Target, the virus protein phiCh1-VP15 (possibly a single domain of it): MIDNYEDRNREQTLNAAGDFSGDRLEEFLEYEREHKNRKTVIEPLERELLTVTTTGRNYVAGLWFDSMSEEKVVRRTTRVEQAIEREELREVD

Starting binder, a nanobody (VHH) of 117 residues: DVQLVESGGGVVQPGGSLRLSCVASGYAVSSLSSGWYRQAPGKEREKVAHIYRSGFTDYADSAKGRFTISRDESKNTVYLQMNSLRPEDTAAYYCRAFHLMLKLDYWGQGTLVTVSS

Co-folded model of the target and the binder:
């Protein structure tokens, strides 16, 4: 999942995950919960993720949606936040 | 509706092999993470193996080197190849499909594996 996971402390782990895409970060969170299960790793990284759907267009902010009911877990980026502000994406709780 | 149906369990001698299959319906097998779990009589259910959406695999210590998890998208099926079976591998084996952030967690009904001592 990440190199030297067993030897990495909290800060080293967060740094290694710093450039993960939304899919990879989510998979890493699933892995972390099954191994060291550190809240100090999980909570900051979960705040980097959000669940979104499209408000109408199939292609929005670099994401392809098959329908308005499809939900995607993505990493919080400026592009995604701007699409939410413009109501092209909607955050799903 | 999502369903997971396991098969391939049975009775086998120590040192033998079995391949478990988990046929998924209602979703594409690569769109969720999948796993195999097992529960022996009187024990808690434990992870055997996971295959994540990316294809990354993860194994319990007891399975490493002997078991292989894989998937076939064309058959929408997840497999567990079990080699060098031991009596302590005797358990009901369950297929799981899950997605943490979307809060999805599905289980099959199980298939029984018995390894005679």
């Amino acid at each position: 999942m990440i190199d030297n996971y067993e030897d990495r402390n909290r800060e080293q782990t967060l740094n290694a995950a710093g450039d993960f895409s939304g899919d990879r970060l989510e998979e890493f969170l699933e892995y972390e919960r099954e191994h060291k299960n550190r809240k100090t790793v999980i909570e900051p990284l979960e705040r980097e993720l959000l669940t979104v759907t499209t408000t109408g267009r199939n292609y929005v902010a670099g994401l392809w949606f098959d329908s308005m009911s499809e939900e995607k877990v993505v990493r919080r980026t400026t592009r995604v936040e701007q699409a939410i502000e413009r109501e092209e994406l909607r955050e799903v709780d | 509706d999502v369903q997971l149906v396991e098969s391939g369990g049975g009775v086998v001698q120590p040192g033998g092999s079995l391949r478990l299959s988990c046929v998924a319906s209602g979703y594409a097998v690569s769109s969720l993470s999948s796993g195999w779990y097992r529960q022996a009589p009187g024990k808690e259910r434990e992870k055997v193996a996971h295959i994540y959406r990316s294809g990354f695999t993860d194994y319990a210590d007891s399975a490493k080197g002997r078991f292989t998890i894989s998937r076939d998208e064309s058959k929408n099926t997840v497999y567990l190849q079990m080699n060098s079976l031991r009596p302590e591998d005797t358990a009901a084996y369950y297929c799981r499909a899950f997605h943490l952030m979307l809060k999805l967690d599905y289980w099959g009904q199980g298939t029984l594996v018995t390894v005679s001592s």

The site centred on an acidic helical surface of the target that included E26, E27, E30, Y31, R33 and E34. Beside it lay M1 and H35 in loops, and L49 and V73 in strands. The starting nanobody met this surface with all three CDR loops. Residues are numbered sequentially along each chain, not by an antibody scheme. All structures and effects on binding were computed, and none was measured in an experiment. Each round was compared with the working design, the best one up to that point.

## Round 1: R96Y

Binder R96, at the base of CDR3, made only marginal contact with target E34. Replacing it with tyrosine was predicted to weaken binding greatly, and the change was dropped. The variant could not be placed reliably on the target. So slight a contact does not explain the size of the loss, although the positive charge may have mattered near this acidic surface.

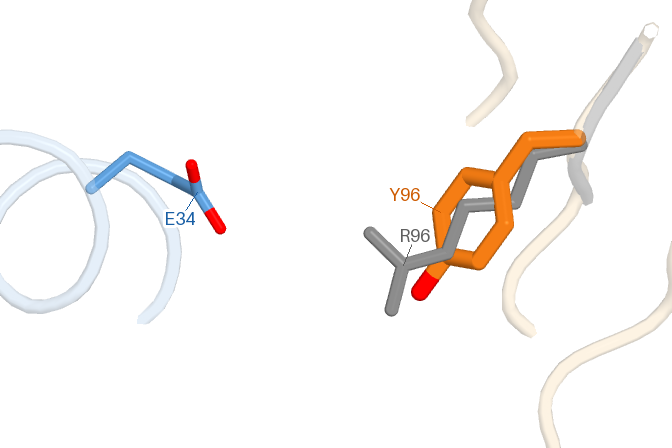
Binder change R96Y beside target E34, with the variant laid onto the earlier design's pose, the old side chain in gray, the new one in orange and the target in blue. Here and below, any dashes link polar atoms that lie close in one sampled model; some don't hold up in repeat predictions, and the text doesn't count them.

## Round 2: F56S/L100M

In CDR2, F56 rested against target M1 and Y31. In CDR3, L100 lay against target L29, E30 and R33, and its backbone hydrogen-bonded to E30. Predicted affinity was lower with F56S/L100M, and neither change was kept. The binding geometry was uncertain, and the loss could not be assigned to either position.

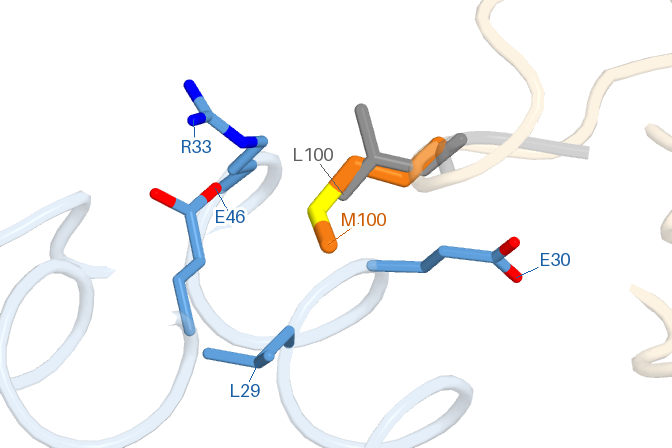
Binder change L100M with target L29, E30, R33 and E46.

## Round 3: R53N

R53 in CDR2 formed salt bridges with target E26 and E30. With asparagine in its place, predicted affinity decreased sharply, so R53 stayed. No dependable model of the complex emerged. Asparagine is short and neutral, and probably could neither reach the glutamates as arginine did nor offset their charge.

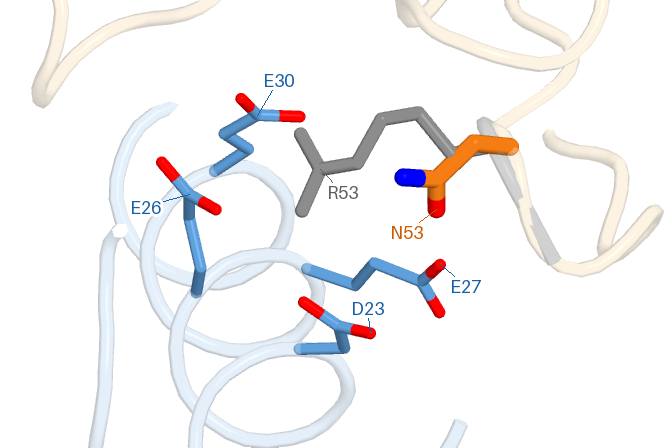
Binder change R53N with target D23, E26, E27 and E30.

## Round 4: Y52K/F56Y

Both changes fell in CDR2, where Y52 contacted target M1, E27, E30 and Y31, and F56 touched M1 and Y31. Predicted binding was much weaker, and the pair was discarded. The new contacts could not be established. Lysine might seem suited to nearby glutamates, but it lacks the broad ring that had covered this patch. This round alone could not separate its effect from that of F56Y.

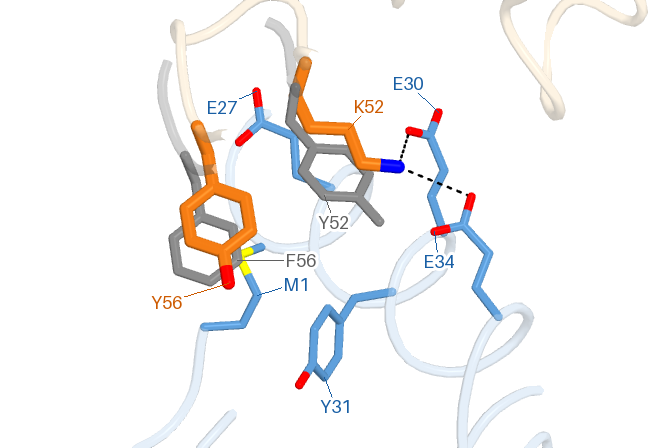
Binder changes Y52K/F56Y with target M1, E27, E30, Y31 and E34.

## Round 5: Y52H

Y52H put a different ring in place of the tyrosine that lay against target M1, E27, E30 and Y31. The predicted effect was negative, and the working design was unchanged. The variant's position on the target was unresolved. Histidine is smaller and more polar, and may have been a poorer partner for M1, Y31 and the aliphatic parts of the glutamates.

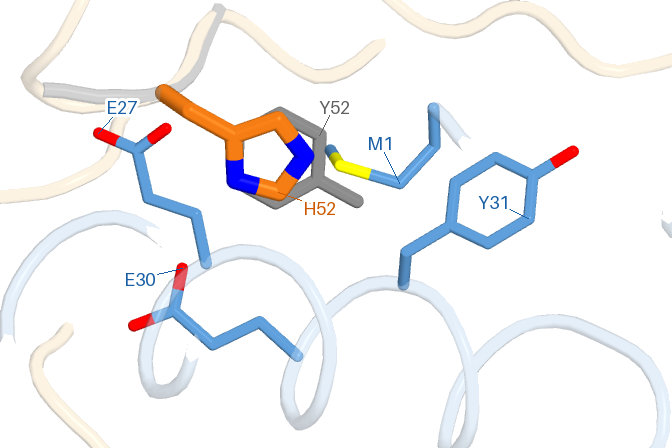
Binder change Y52H with target M1, E27, E30 and Y31.

## Round 6: F56Y

F56Y, now made alone, added a hydroxyl to the binder ring that touched target M1 and Y31. Predicted affinity was essentially unchanged, and F56 was retained. Tyrosine kept the same partners, and its hydroxyl apparently added little. This pointed to Y52K as the likely source of the loss in round 4.

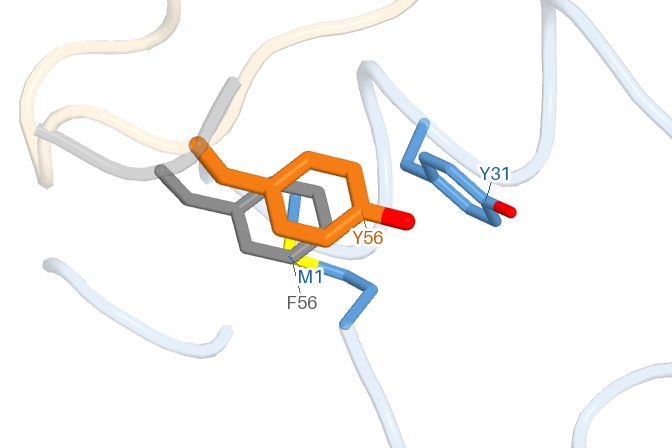
Binder change F56Y with target M1 and Y31.

## Round 7: L102I

L102 in CDR3 made a hydrophobic contact with V73 on a target strand. Its isomer isoleucine was predicted to weaken binding and was not adopted. No trustworthy placement was obtained. Because the two residues are similarly hydrophobic, shape was the likelier cause: isoleucine branches closer to the backbone, which could alter the loop or its fit against V73.

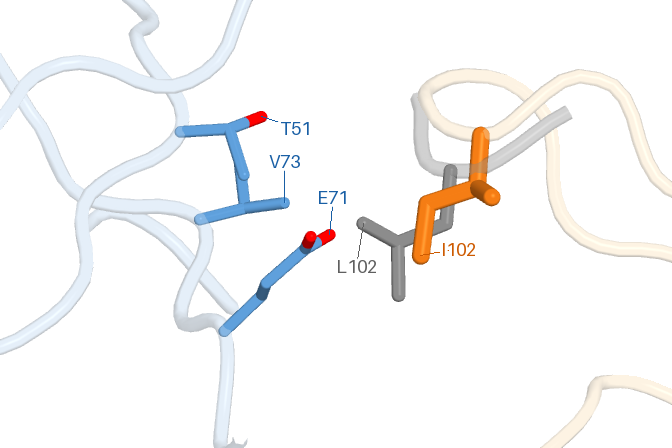
Binder change L102I with target T51, E71 and V73.

## Round 8: R53Q/S54P

Binder R53 paired with target E26 and E30, while its neighbour S54 hydrogen-bonded to E27 through both backbone and side chain. R53Q/S54P lowered predicted affinity substantially and was set aside. The modelled complex was too uncertain to show new contacts. Glutamine removes the charge, and proline has neither a hydroxyl nor a backbone NH to donate, so either change could have been responsible.

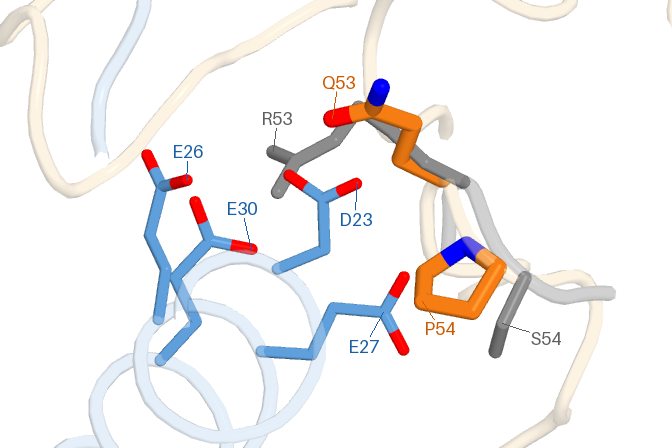
Binder changes R53Q/S54P, laid onto the earlier design's pose, with target D23, E26, E27 and E30.

## Round 9: S54F

S54F placed a large nonpolar ring where the binder's serine had hydrogen-bonded to target E27. The predicted effect was strongly negative, and serine remained. The variant had no well-defined binding mode. Phenylalanine cannot supply the side-chain hydrogen bond and may also have crowded the helix, which suggested a need for a small, polar residue.

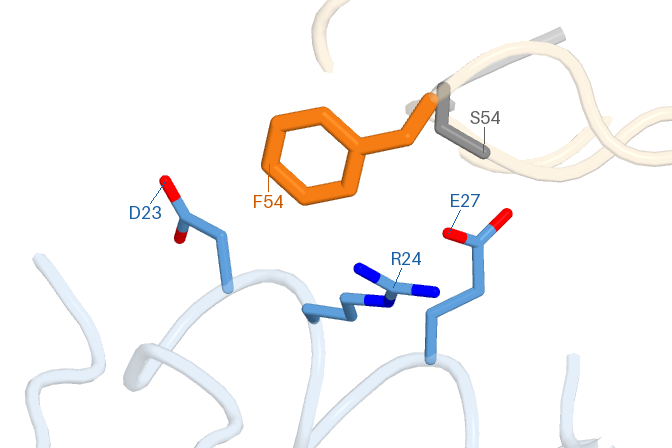
Binder change S54F with target D23, R24 and E27.

## Round 10: S33T/Y52F

S33 in CDR1 hydrogen-bonded to target E30, and Y52 in CDR2 contacted M1, E27, E30 and Y31. Predicted affinity increased with S33T/Y52F, which became the working design. T33 preserved the bond to E30, and F52 lay against M1, E30 and Y31, though not E27 in this model. Adding a methyl at one position and removing a hydroxyl at the other may have improved the nonpolar fit around E30, but their separate contributions were unknown.

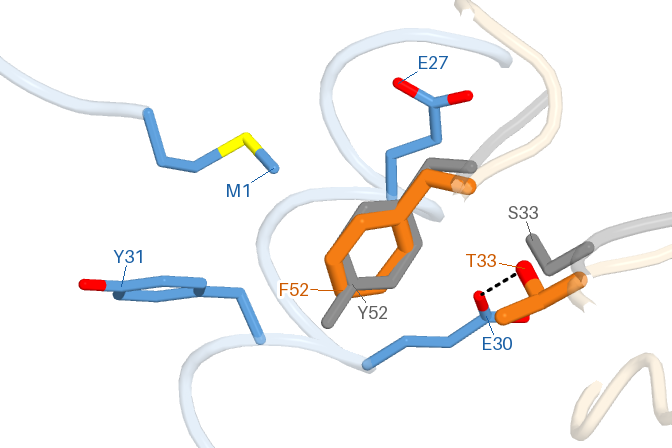
Binder changes S33T/Y52F with target M1, E27, E30 and Y31.

## Round 11: R53K/D58E

In the working design, R53 formed salt bridges with target E26 and E30, lay against E27 and hydrogen-bonded to it through the backbone. D58, also in CDR2, touched target Y31 and hydrogen-bonded to H35. Although R53K/D58E conserved both charges, predicted binding was weaker, and the pair was rejected.

K53 paired with D23 and E26 but no longer engaged E27 or E30, and E58 kept H35 but lost Y31. The backbone bond from binder S54 to E27 and the contact of binder M101 with E26 also disappeared. The altered side-chain shapes may have loosened the fit along the helix, though neither change was tested alone.

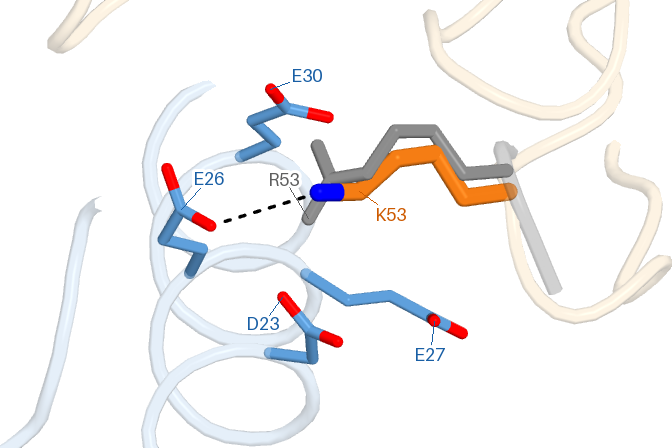
Binder change R53K with target D23, E26, E27 and E30.

## Round 12: L100H

By this stage, the modelled contact of binder L100 was with target E30. L100H was predicted to strengthen binding and was carried forward. H100 lay against target R33 and hydrogen-bonded to it, while binder R53 lost its backbone bond to E27. Histidine offers a flat face and a hydrogen-bond acceptor, which probably suited this charged part of the helix better than leucine did.

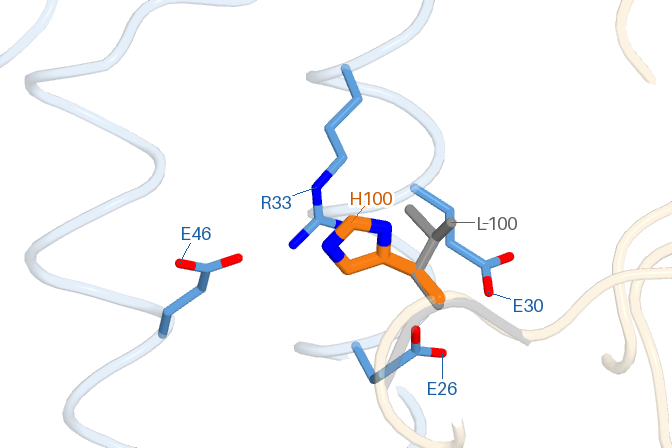
Binder change L100H with target E26, E30, R33 and E46.

## Round 13: F52L

F52L substituted a smaller aliphatic side chain for the binder ring, which now touched target M1, E27, E30 and Y31. Predicted affinity decreased, so F52 was kept.

L52 retained only E27, and the surrounding contacts shifted. Binder R53 exchanged E30 for D23, F98 lost its contact with E30, H99 hydrogen-bonded to E26 instead of resting on it, and D58 gained contact with H35. Hydrophobicity alone seemed insufficient at position 52, where a ring covered more of the target.

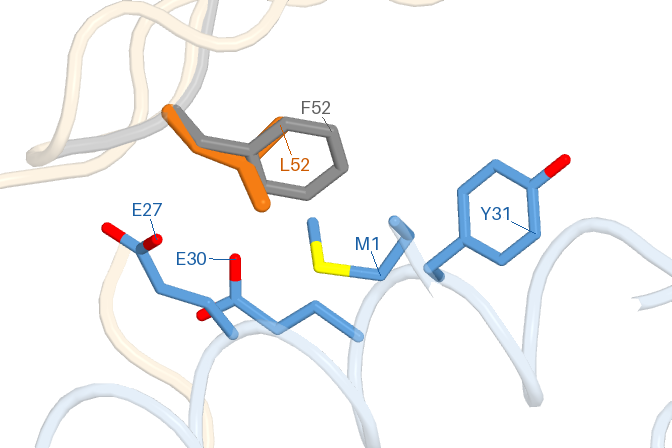
Binder change F52L with target M1, E27, E30 and Y31.

## Round 14: H99R

H99 in CDR3 rested against target E26. With H99R, predicted affinity was higher, and arginine entered the working design. R99 kept that contact and added a salt bridge to E26, while binder R53 switched from E30 to D23. The gain plausibly came from setting a long, positively charged side chain against the glutamate in place of a mostly neutral one.

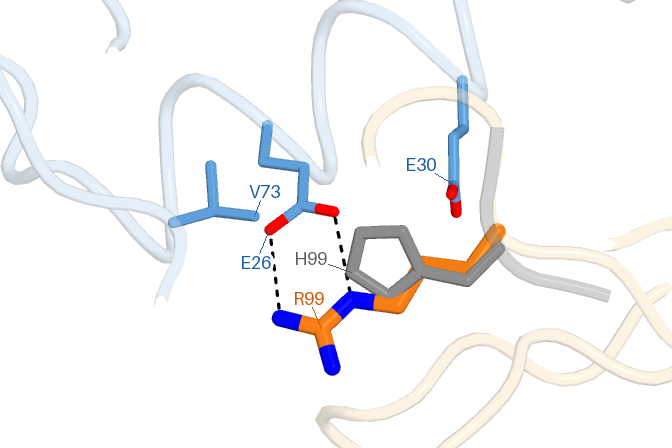
Binder change H99R with target E26, E30 and V73.

## Round 15: R99K

R99K exchanged one basic residue for another where the binder lay against target E26 and formed a salt bridge with it. Predicted binding was far weaker, and R99 was retained. K99 made the same kinds of contact with E26, so the contacts did not explain the loss. Charge alone appeared inadequate, and arginine's flat guanidinium group may have offered better hydrogen-bond geometry.

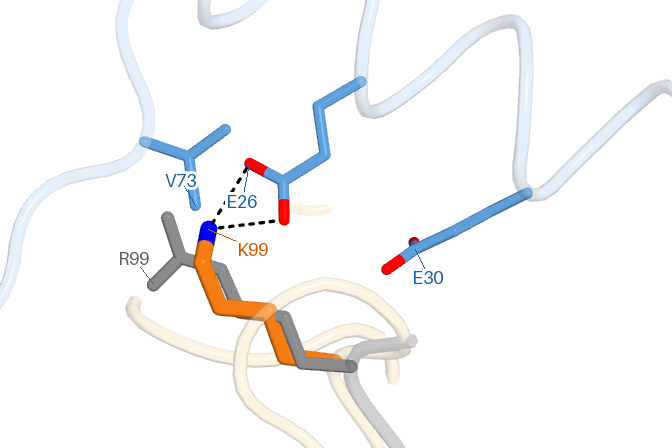
Binder change R99K with target E26, E30 and V73.

## Round 16: F52I

Binder F52 contacted target E27, E30 and Y31 in the current model. Changing it to isoleucine had a large negative predicted effect, and the variant was not taken further. I52 touched M1 and E27 but lost E30 and Y31, as leucine had. Together with the histidine result, this suggested that the patch preferred a broad, largely nonpolar aromatic ring.

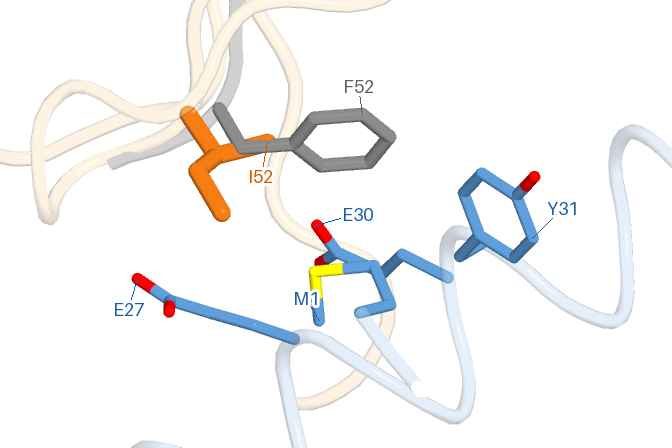
Binder change F52I with target M1, E27, E30 and Y31.

## Round 17: F56N

F56N put a small polar residue in place of the binder ring resting on target M1 and Y31. Predicted affinity stayed about the same, and the working design kept F56. N56 gave up those contacts and hydrogen-bonded to E27. Binder D58 gained contact with Y31, while H100 lost a backbone bond to E30 present in the working design. These gains and losses may have balanced, and a ring was evidently not essential here.

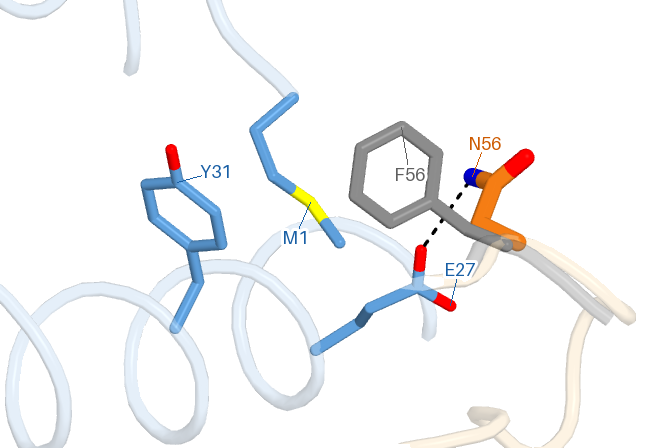
Binder change F56N with target M1, E27 and Y31.

## The final design

The best design overall was the one from round 14, carrying S33T/Y52F/H99R/L100H: DVQLVESGGGVVQPGGSLRLSCVASGYAVSSLTSGWYRQAPGKEREKVAHIFRSGFTDYADSAKGRFTISRDESKNTVYLQMNSLRPEDTAAYYCRAFRHMLKLDYWGQGTLVTVSS

Its predicted binding was much stronger than that of the starting nanobody, and its interface was modelled with confidence. Among the unchanged binder residues, R96 now formed a salt bridge with target E34, framework Y37 hydrogen-bonded to E34, and K103 hydrogen-bonded to the backbone of target D93.

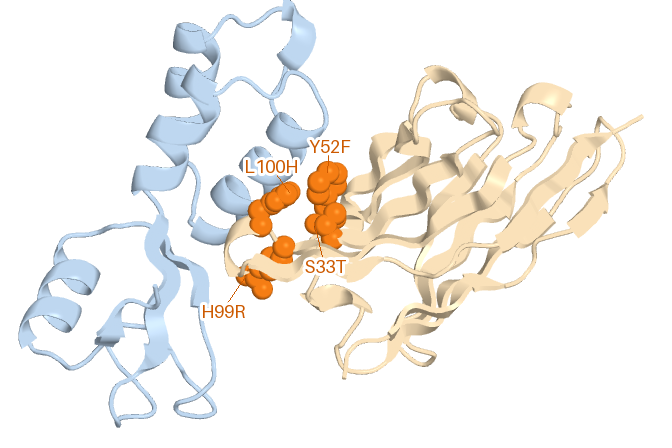
The whole final complex, with the target in pale blue, the binder in pale orange and the side chains that differ from the start as orange spheres.

## What the predictions favored

The predictions favored arginines facing the target's acidic helical surface: binder R53 at D23 and E26, R99 at E26, and R96 at E34. Between these, they favored an aromatic ring at binder position 52, over target E27, E30 and Y31. Phenylalanine there, together with T33 bonding to E30, was the best combination tried. Polar partners suited the neighbouring sites, with a small hydrogen-bond donor at position 54 for target E27 and histidine at position 100 for target R33. At the hydrophobic edge, binder M101 and L102 covered target L49 and V73, with leucine preferred over isoleucine at 102. Position 56 was more permissive, accepting tyrosine or asparagine with little predicted effect.

The predictions argued against neutral replacements for R53 or R96, against treating lysine as equivalent to arginine, against a bulky nonpolar residue at position 54, and against aliphatic or more polar residues at position 52.